# Design review of a minibinder against an Okeania pentapeptide repeat-containing protein

The binder covered a mostly helical surface on a pentapeptide repeat-containing protein from unclassified Okeania, where aromatic and aliphatic side chains lay among lysines and glutamates.

Target sequence, possibly a single domain of the protein: MADKSIKSGTSKASNFVTGSVGGNVTASINKLPDSSEPNKPGIKEALTQLQKAIEADSNLTQKYKEKALKQLQSLAEAGKNPQGNQEIAEKAIIFLKGLFTGIPKTAKLIEQWEKLLPAIASFFGFEN

Starting binder, 63 residues: MSAEEIIEAYEEYKNNPDKFLDFLEELMDSGISSRVLSLILKMFQDEDEKYKEELIEFLKEEQ

At the outset, the binder's second helix lay against target K63, Y64, K67, K91 and F95, while its third helix met E87, E90, K91, I94 and T101. All gains, losses and unchanged results below, like the structures behind them, were computed rather than measured. Each step mutated the baseline, meaning the best design up to that point, and every mutation was in the binder.

Step 1. L21K/D22E/L41E changed both contact helices. L21 had rested against target Y64, K67 and F95, D22 had formed salt bridges with target K63 and K67, and L41 had touched target I94. Predicted binding was far weaker, and the starting design remained the baseline. The variant could not be placed reliably on the target. Putting charges at two hydrophobic contacts was the likely cause, since burying a charge strips it of water.

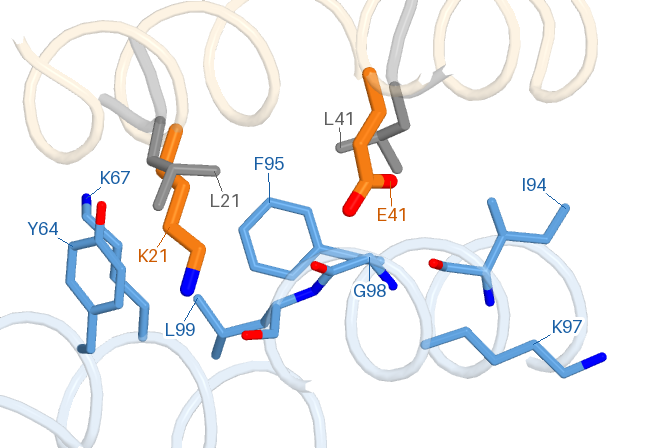
L21K and L41E, laid onto the earlier pose near target Y64, I94 and F95, with old side chains gray, new ones orange and target residues blue. Dashes in these pictures mark polar contacts in a single prediction; some don't hold up in repeat predictions, and the text doesn't count them.

Step 2. D22N/S34A removed the charge that paired with target K63 and K67 and the serine hydroxyl beside target E90. The modelled interface was about as good as before, and neither mutation was kept. N22 hydrogen-bonded to target K67, while A34 lost the hydrogen bond to target E90 but retained the backbone bond to E87. The lost polar interactions apparently contributed little.

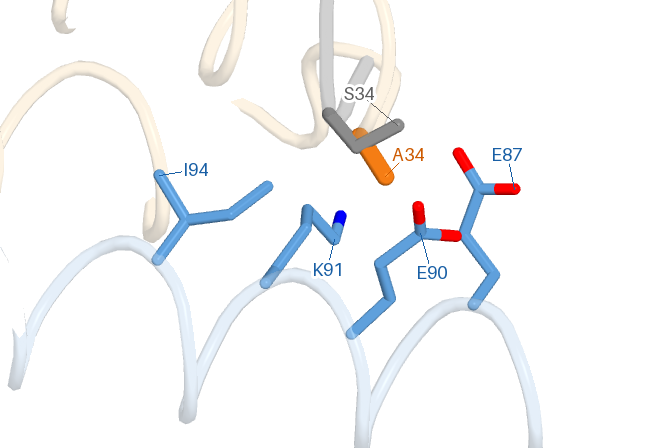
S34A beside target E87, E90, K91 and I94.

Step 3. P17I/M28E replaced a proline that grazed target Y64 and a methionine that lay against target K91 and F95. Predicted binding weakened, and the pair was dropped. No dependable pose emerged from which to read contacts. Glutamate probably made a poor substitute for methionine against an aromatic ring, although P17I may also have contributed.

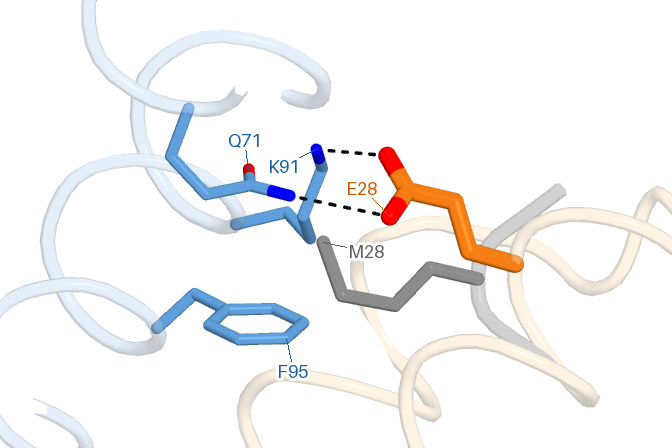
M28E near target Q71, K91 and F95.

Step 4. D18F/L21I altered the second helix, where D18 had touched target K63 and L21 had met target Y64, K67 and F95. The modelled interface improved, making this the baseline. F18 reached target L60, Y64 and L99, and I21 sat against target Y64, F95, G98 and L99. Binder D22 exchanged its salt bridge to K67 for contact with Y64, and binder P17 reached G102. Broader hydrophobic coverage plausibly helped, though neither mutation was tested alone.

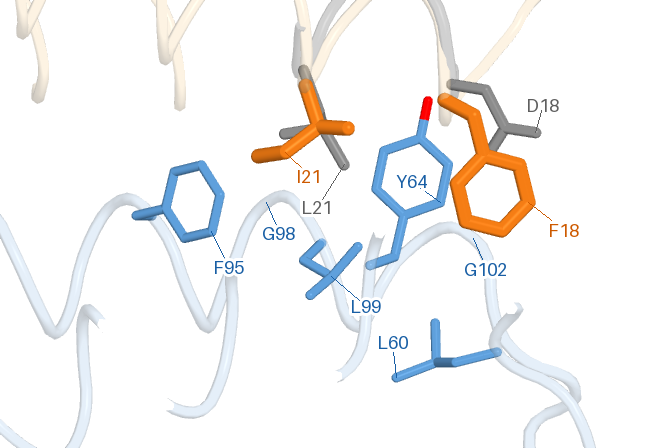
L21I and D18F near target L60, Y64, F95 and L99, with the old binder laid onto the new pose.

Step 5. P17H/S38D changed the proline now touching target G102 and a serine at the margin of target I94. Predicted binding was stronger, and both mutations were carried forward. H17 lay against target L99 and G102 and hydrogen-bonded to the backbone of G98, L99 and G102, while D38 remained marginal. Histidine can donate hydrogen bonds where proline cannot, but the gain could also have come from removing proline or adding an acid near a lysine-rich surface.

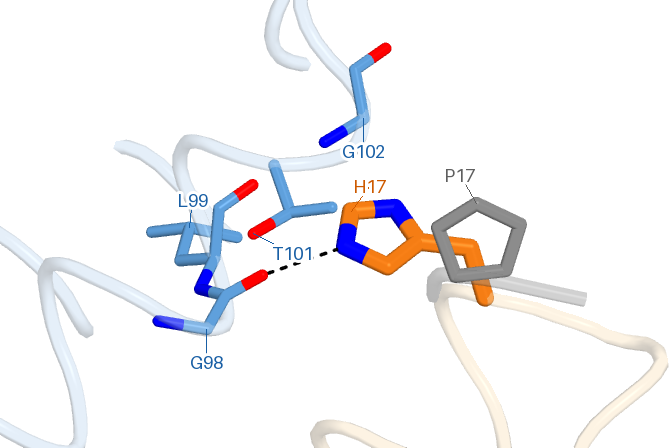
P17H beside target G98, L99, T101 and G102.

Step 6. E25D/S34Q shortened the glutamate that lay along target K67 and enlarged the serine seated among target E87, E90 and K91. The modelled interface deteriorated, so the baseline stood. D25 kept the salt bridge but lost its packing against the lysine. Q34 touched the same neighbours as serine without any of its hydrogen bonds, including the backbone bond to target E87. Either loss could explain the result.

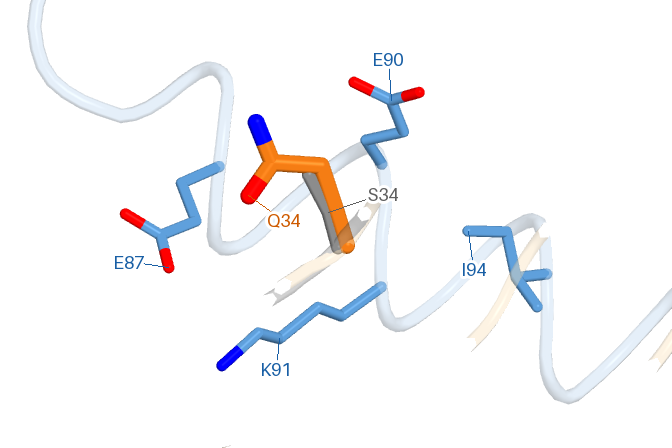
S34Q beside target E87, E90, K91 and I94.

Step 7. I21V/L24F/L41H involved three hydrophobic contacts: I21 with target Y64, F95, G98 and L99, L24 with target F95, and L41 with target I94 and K97. The variant had weaker predicted binding and was set aside. V21 no longer reached target G98, and F24 gained target I94 as binder L37 lost it. H41 kept leucine's partners, but its polar ring may have suited them less well.

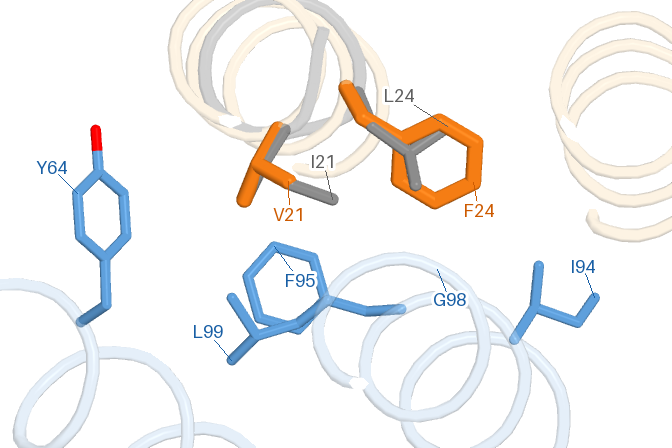
I21V and L24F near target Y64, I94, F95 and G98.

Step 8. F18I/L41F removed a ring from beside target L60 and Y64 and introduced one where leucine met target I94 and K97. Predicted binding hardly moved, and the baseline was retained. I18 touched only target Y64, whereas F41 added target G98. Either both positions tolerated these nonpolar exchanges or a gain offset a loss.

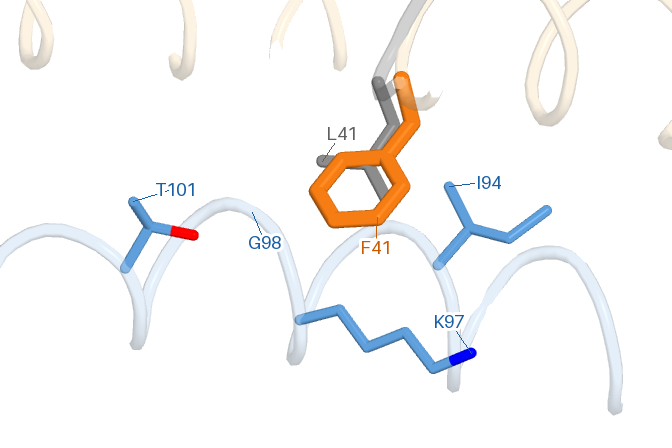
L41F beside target I94, K97, G98 and T101.

Step 9. L24V/L41W shrank the leucine on target F95 and enlarged the one on target I94 and K97. The modelled interface deteriorated, and the mutations were discarded. V24 scarcely reached its partner. W41 shifted to target G98 and T101, while binder F44 and Q45 lost their contacts with T101. Valine was probably too short, tryptophan too bulky, or both.

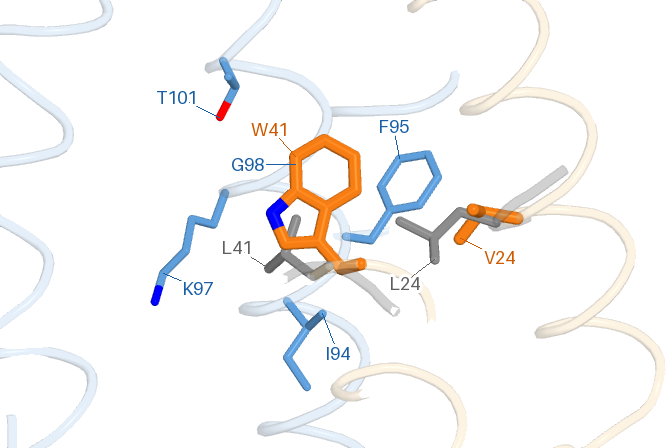
L41W and L24V near target I94, F95, G98 and T101.

Step 10. F18V/S33W replaced the ring against target L60 and Y64 and a loop serine on the fringe of target E87 and K91. There was no appreciable change in predicted binding, and neither was adopted. V18 only brushed target Y64, and W33 stayed as peripheral as serine. This suggested that the packing of binder F18 was dispensable.

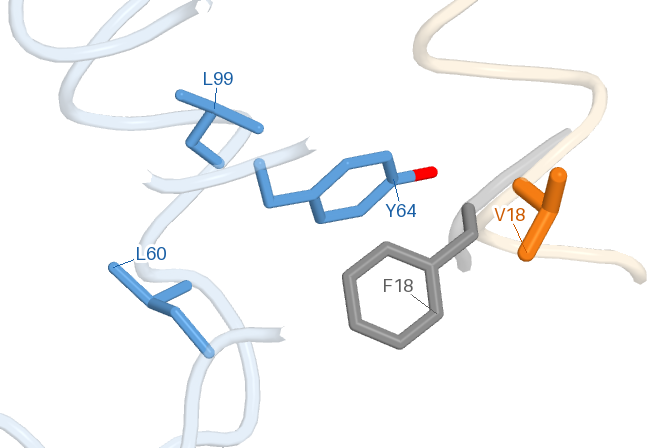
F18V near target L60, Y64 and L99.

Step 11. E25P/S34E changed the salt-bridge partner of target K67 and the serine hydrogen-bonded to target E87 and E90. Predicted binding became much weaker, leaving the baseline in place. No reliable arrangement of the complex was found. Proline may have disrupted the second helix, and the new glutamate was likely repelled by the target's two.

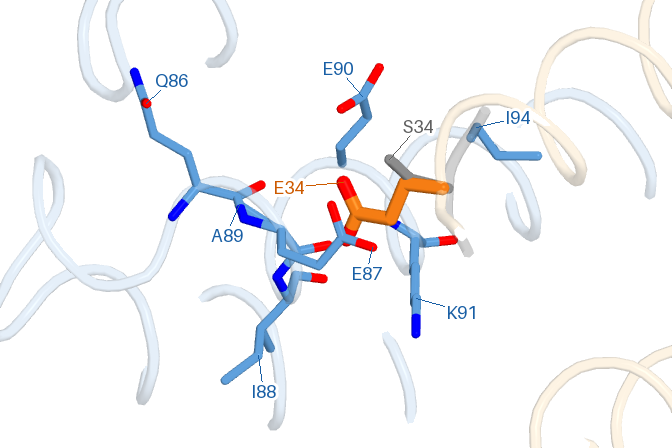
S34E laid onto the earlier pose near target E87, E90 and K91.

Step 12. H17L/G31Q replaced the histidine bonded to the backbone of target G98, L99 and G102, along with a loop glycine just within reach of target K91. The modelled interface held roughly level, and the baseline stayed. L17 only skimmed the histidine's partners, and Q31 made no lasting contact. Those hydrogen bonds therefore seemed less important than their appearance in step 5 had suggested.

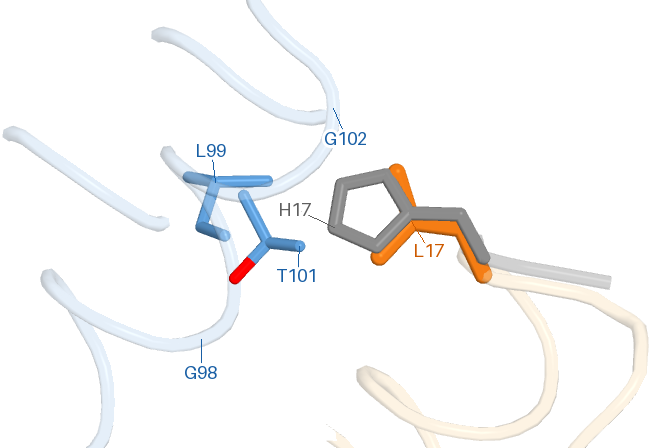
H17L beside target G98, L99, T101 and G102.

Step 13. F18L/Q45Y altered the contact with target L60 and Y64 and the glutamine hydrogen-bonded to target T101. Weaker predicted binding ruled the pair out. L18 retained target Y64. Y45 lay against and hydrogen-bonded to target G98 and T101, but binder F44 lost its hold on T101. Since other aliphatic residues had been tolerated at position 18, crowding by tyrosine was the likelier cause.

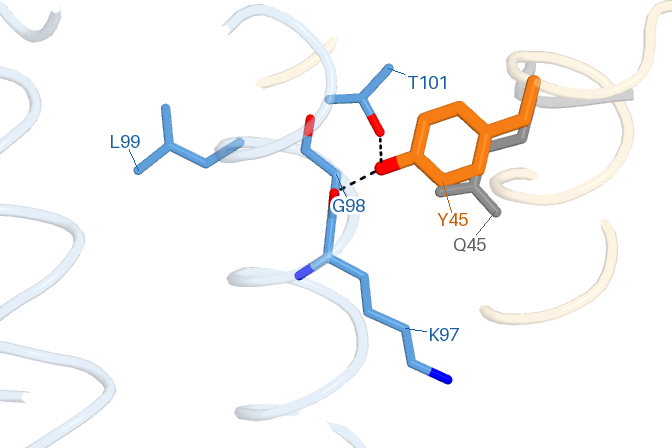
Q45Y beside target K97, G98, L99 and T101.

Step 14. H17Y/D22A/D38I changed the histidine against target G98, L99 and G102, the aspartate engaging target K63 and Y64, and the aspartate near target I94. The modelled interface deteriorated, and none was kept. Y17 added target Y64 but kept a backbone bond only to L99, and I38 settled against target I94. A22 lost steady contact, while binder I21 lost Y64 and G98. Loosening along the second helix may have outweighed the new packing.

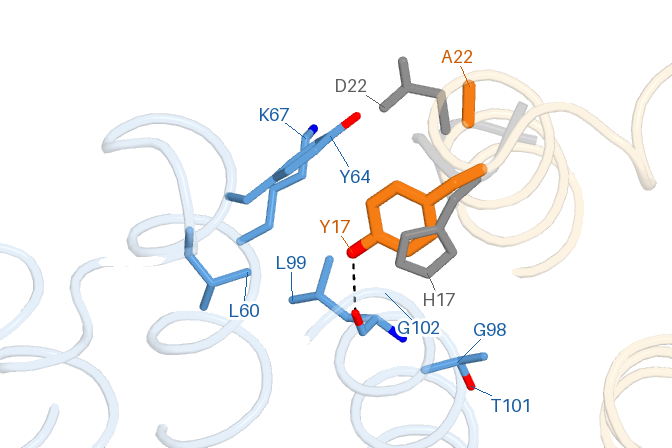
H17Y and D22A near target Y64, K67, L99 and G102.

Step 15. F18D/S34A restored the original aspartate where phenylalanine touched target L60 and Y64, and removed the hydroxyl bonded to target E87 and E90. Predicted binding strengthened, and the variant became the baseline. D18 hydrogen-bonded to target Y64, A34 preserved the backbone bond to target E87, and binder I21 gained K67, although binder H17 lost L99 and G102. An acid may have suited this lysine-rich edge. S34A had been neutral alongside D22N, so its share remained uncertain.

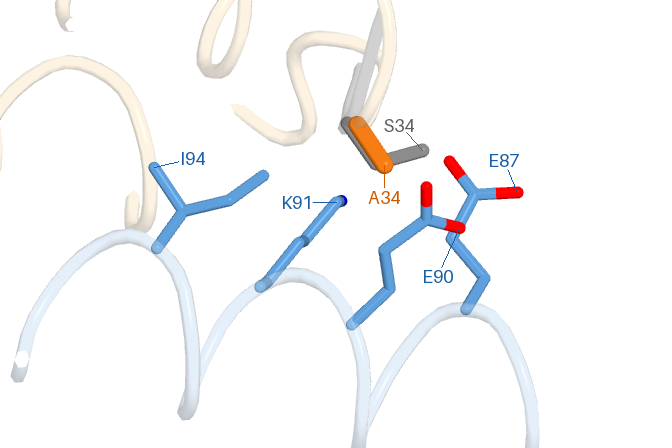
S34A among target E87, E90, K91 and I94.

Step 16. E25W/G31D/L41W replaced the glutamate contacting target K67 and F95, the glycine near target K91, and the leucine on target I94 and K97. The result was weaker predicted binding and no change of baseline. W25 spread across target K67, K70, Q71 and F95 without a salt bridge, W41 met target I94 and G98, and D31 found no steady partner. Binder H17 and I21 both lost G98, suggesting that the large rings disturbed the fit.

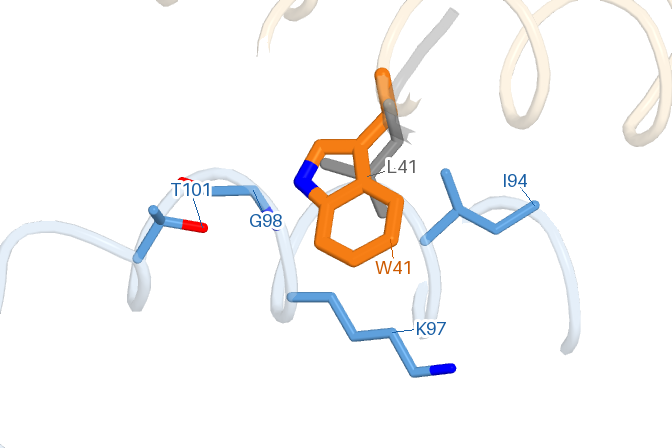
L41W beside target I94, K97, G98 and T101.

Step 17. L24M/D46Y changed the leucine on target F95 and a third-helix aspartate with no persistent target contact. The modelled interface neither improved nor deteriorated appreciably, and the pair was not retained. M24 touched target I94 as well as F95, while Y46 stayed out of contact. Flexible, nonpolar methionine appeared to be an adequate substitute for leucine.

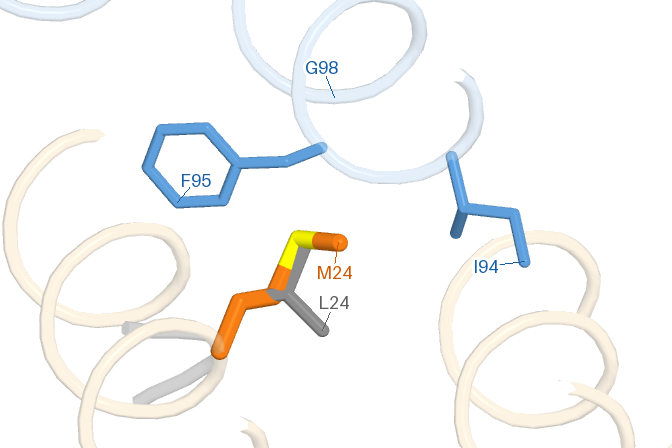
L24M beside target I94, F95 and G98.

Step 18. A3S/F58V/L59Y affected the first and fourth helices, at positions that had no steady contact with the target. Predicted binding was stronger, and all three entered the baseline. The new residues also stayed off the interface, and binder A34 lost its contact with K91. The contacts did not explain the gain.

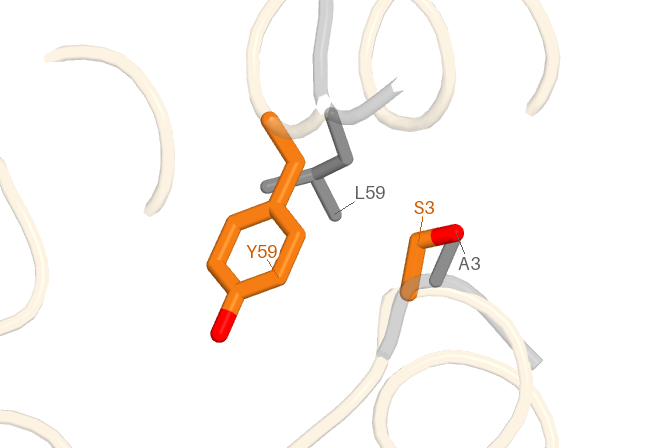
A3S and L59Y, with no target residue close enough to be drawn.

Step 19. Y10F/L24M paired a first-helix position outside the interface with the leucine against target F95. Predicted binding was essentially unchanged, and the baseline was kept. F10 made no steady contact, and M24 again reached target I94 and F95. As in step 17, the extra contact seemed to add little.

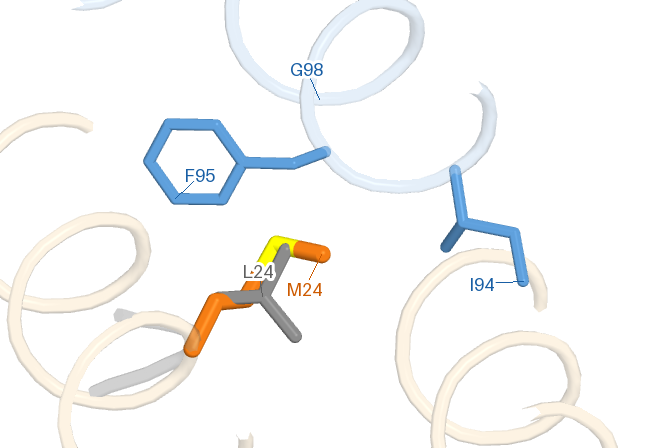
L24M near target I94, F95 and G98.

The best design came from step 18 and differed from the start by A3S/P17H/L21I/S34A/S38D/F58V/L59Y. Its predicted binding was far stronger than that of the starting design, and its interface was modelled with confidence.

Final sequence: MSSEEIIEAYEEYKNNHDKFIDFLEELMDSGISARVLDLILKMFQDEDEKYKEELIEVYKEEQ

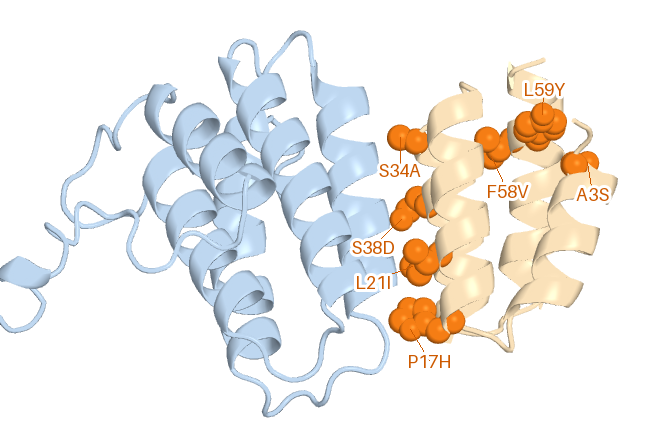
The whole final complex, with the target pale blue, the binder pale orange and side chains that differ from the start as orange spheres.

The predictions favored medium-sized nonpolar side chains over the target's hydrophobic centre. Binder I21 covered target Y64, K67, F95, G98 and L99, binder L24 and M28 met F95, and binder L37 and L41 met I94. Methionine was tolerated at position 24 and phenylalanine at 41.

Around that centre, the favored binder had D18 hydrogen-bonded to target Y64, E25 paired with target K67, and F44 and Q45 against target T101. Backbone hydrogen bonds joined binder I32 to K91 and binder A34 to E87, and only the small alanine and serine were seen to keep the latter. Binder H17 bonded to the backbone of G98, though leucine appeared to serve about as well, and binder D38 lay against I94.

The predictions disfavored variants with charges at binder positions 21, 28 or 41, tryptophan or histidine at 41, longer side chains at 34, tyrosine at 45, or any of the tested replacements for E25. Each of these came with other mutations, so the individual penalties were inferred. Overall, the models preferred a close hydrophobic fit with acidic partners near the target's lysines, and larger side chains often gained contacts while their neighbours lost them.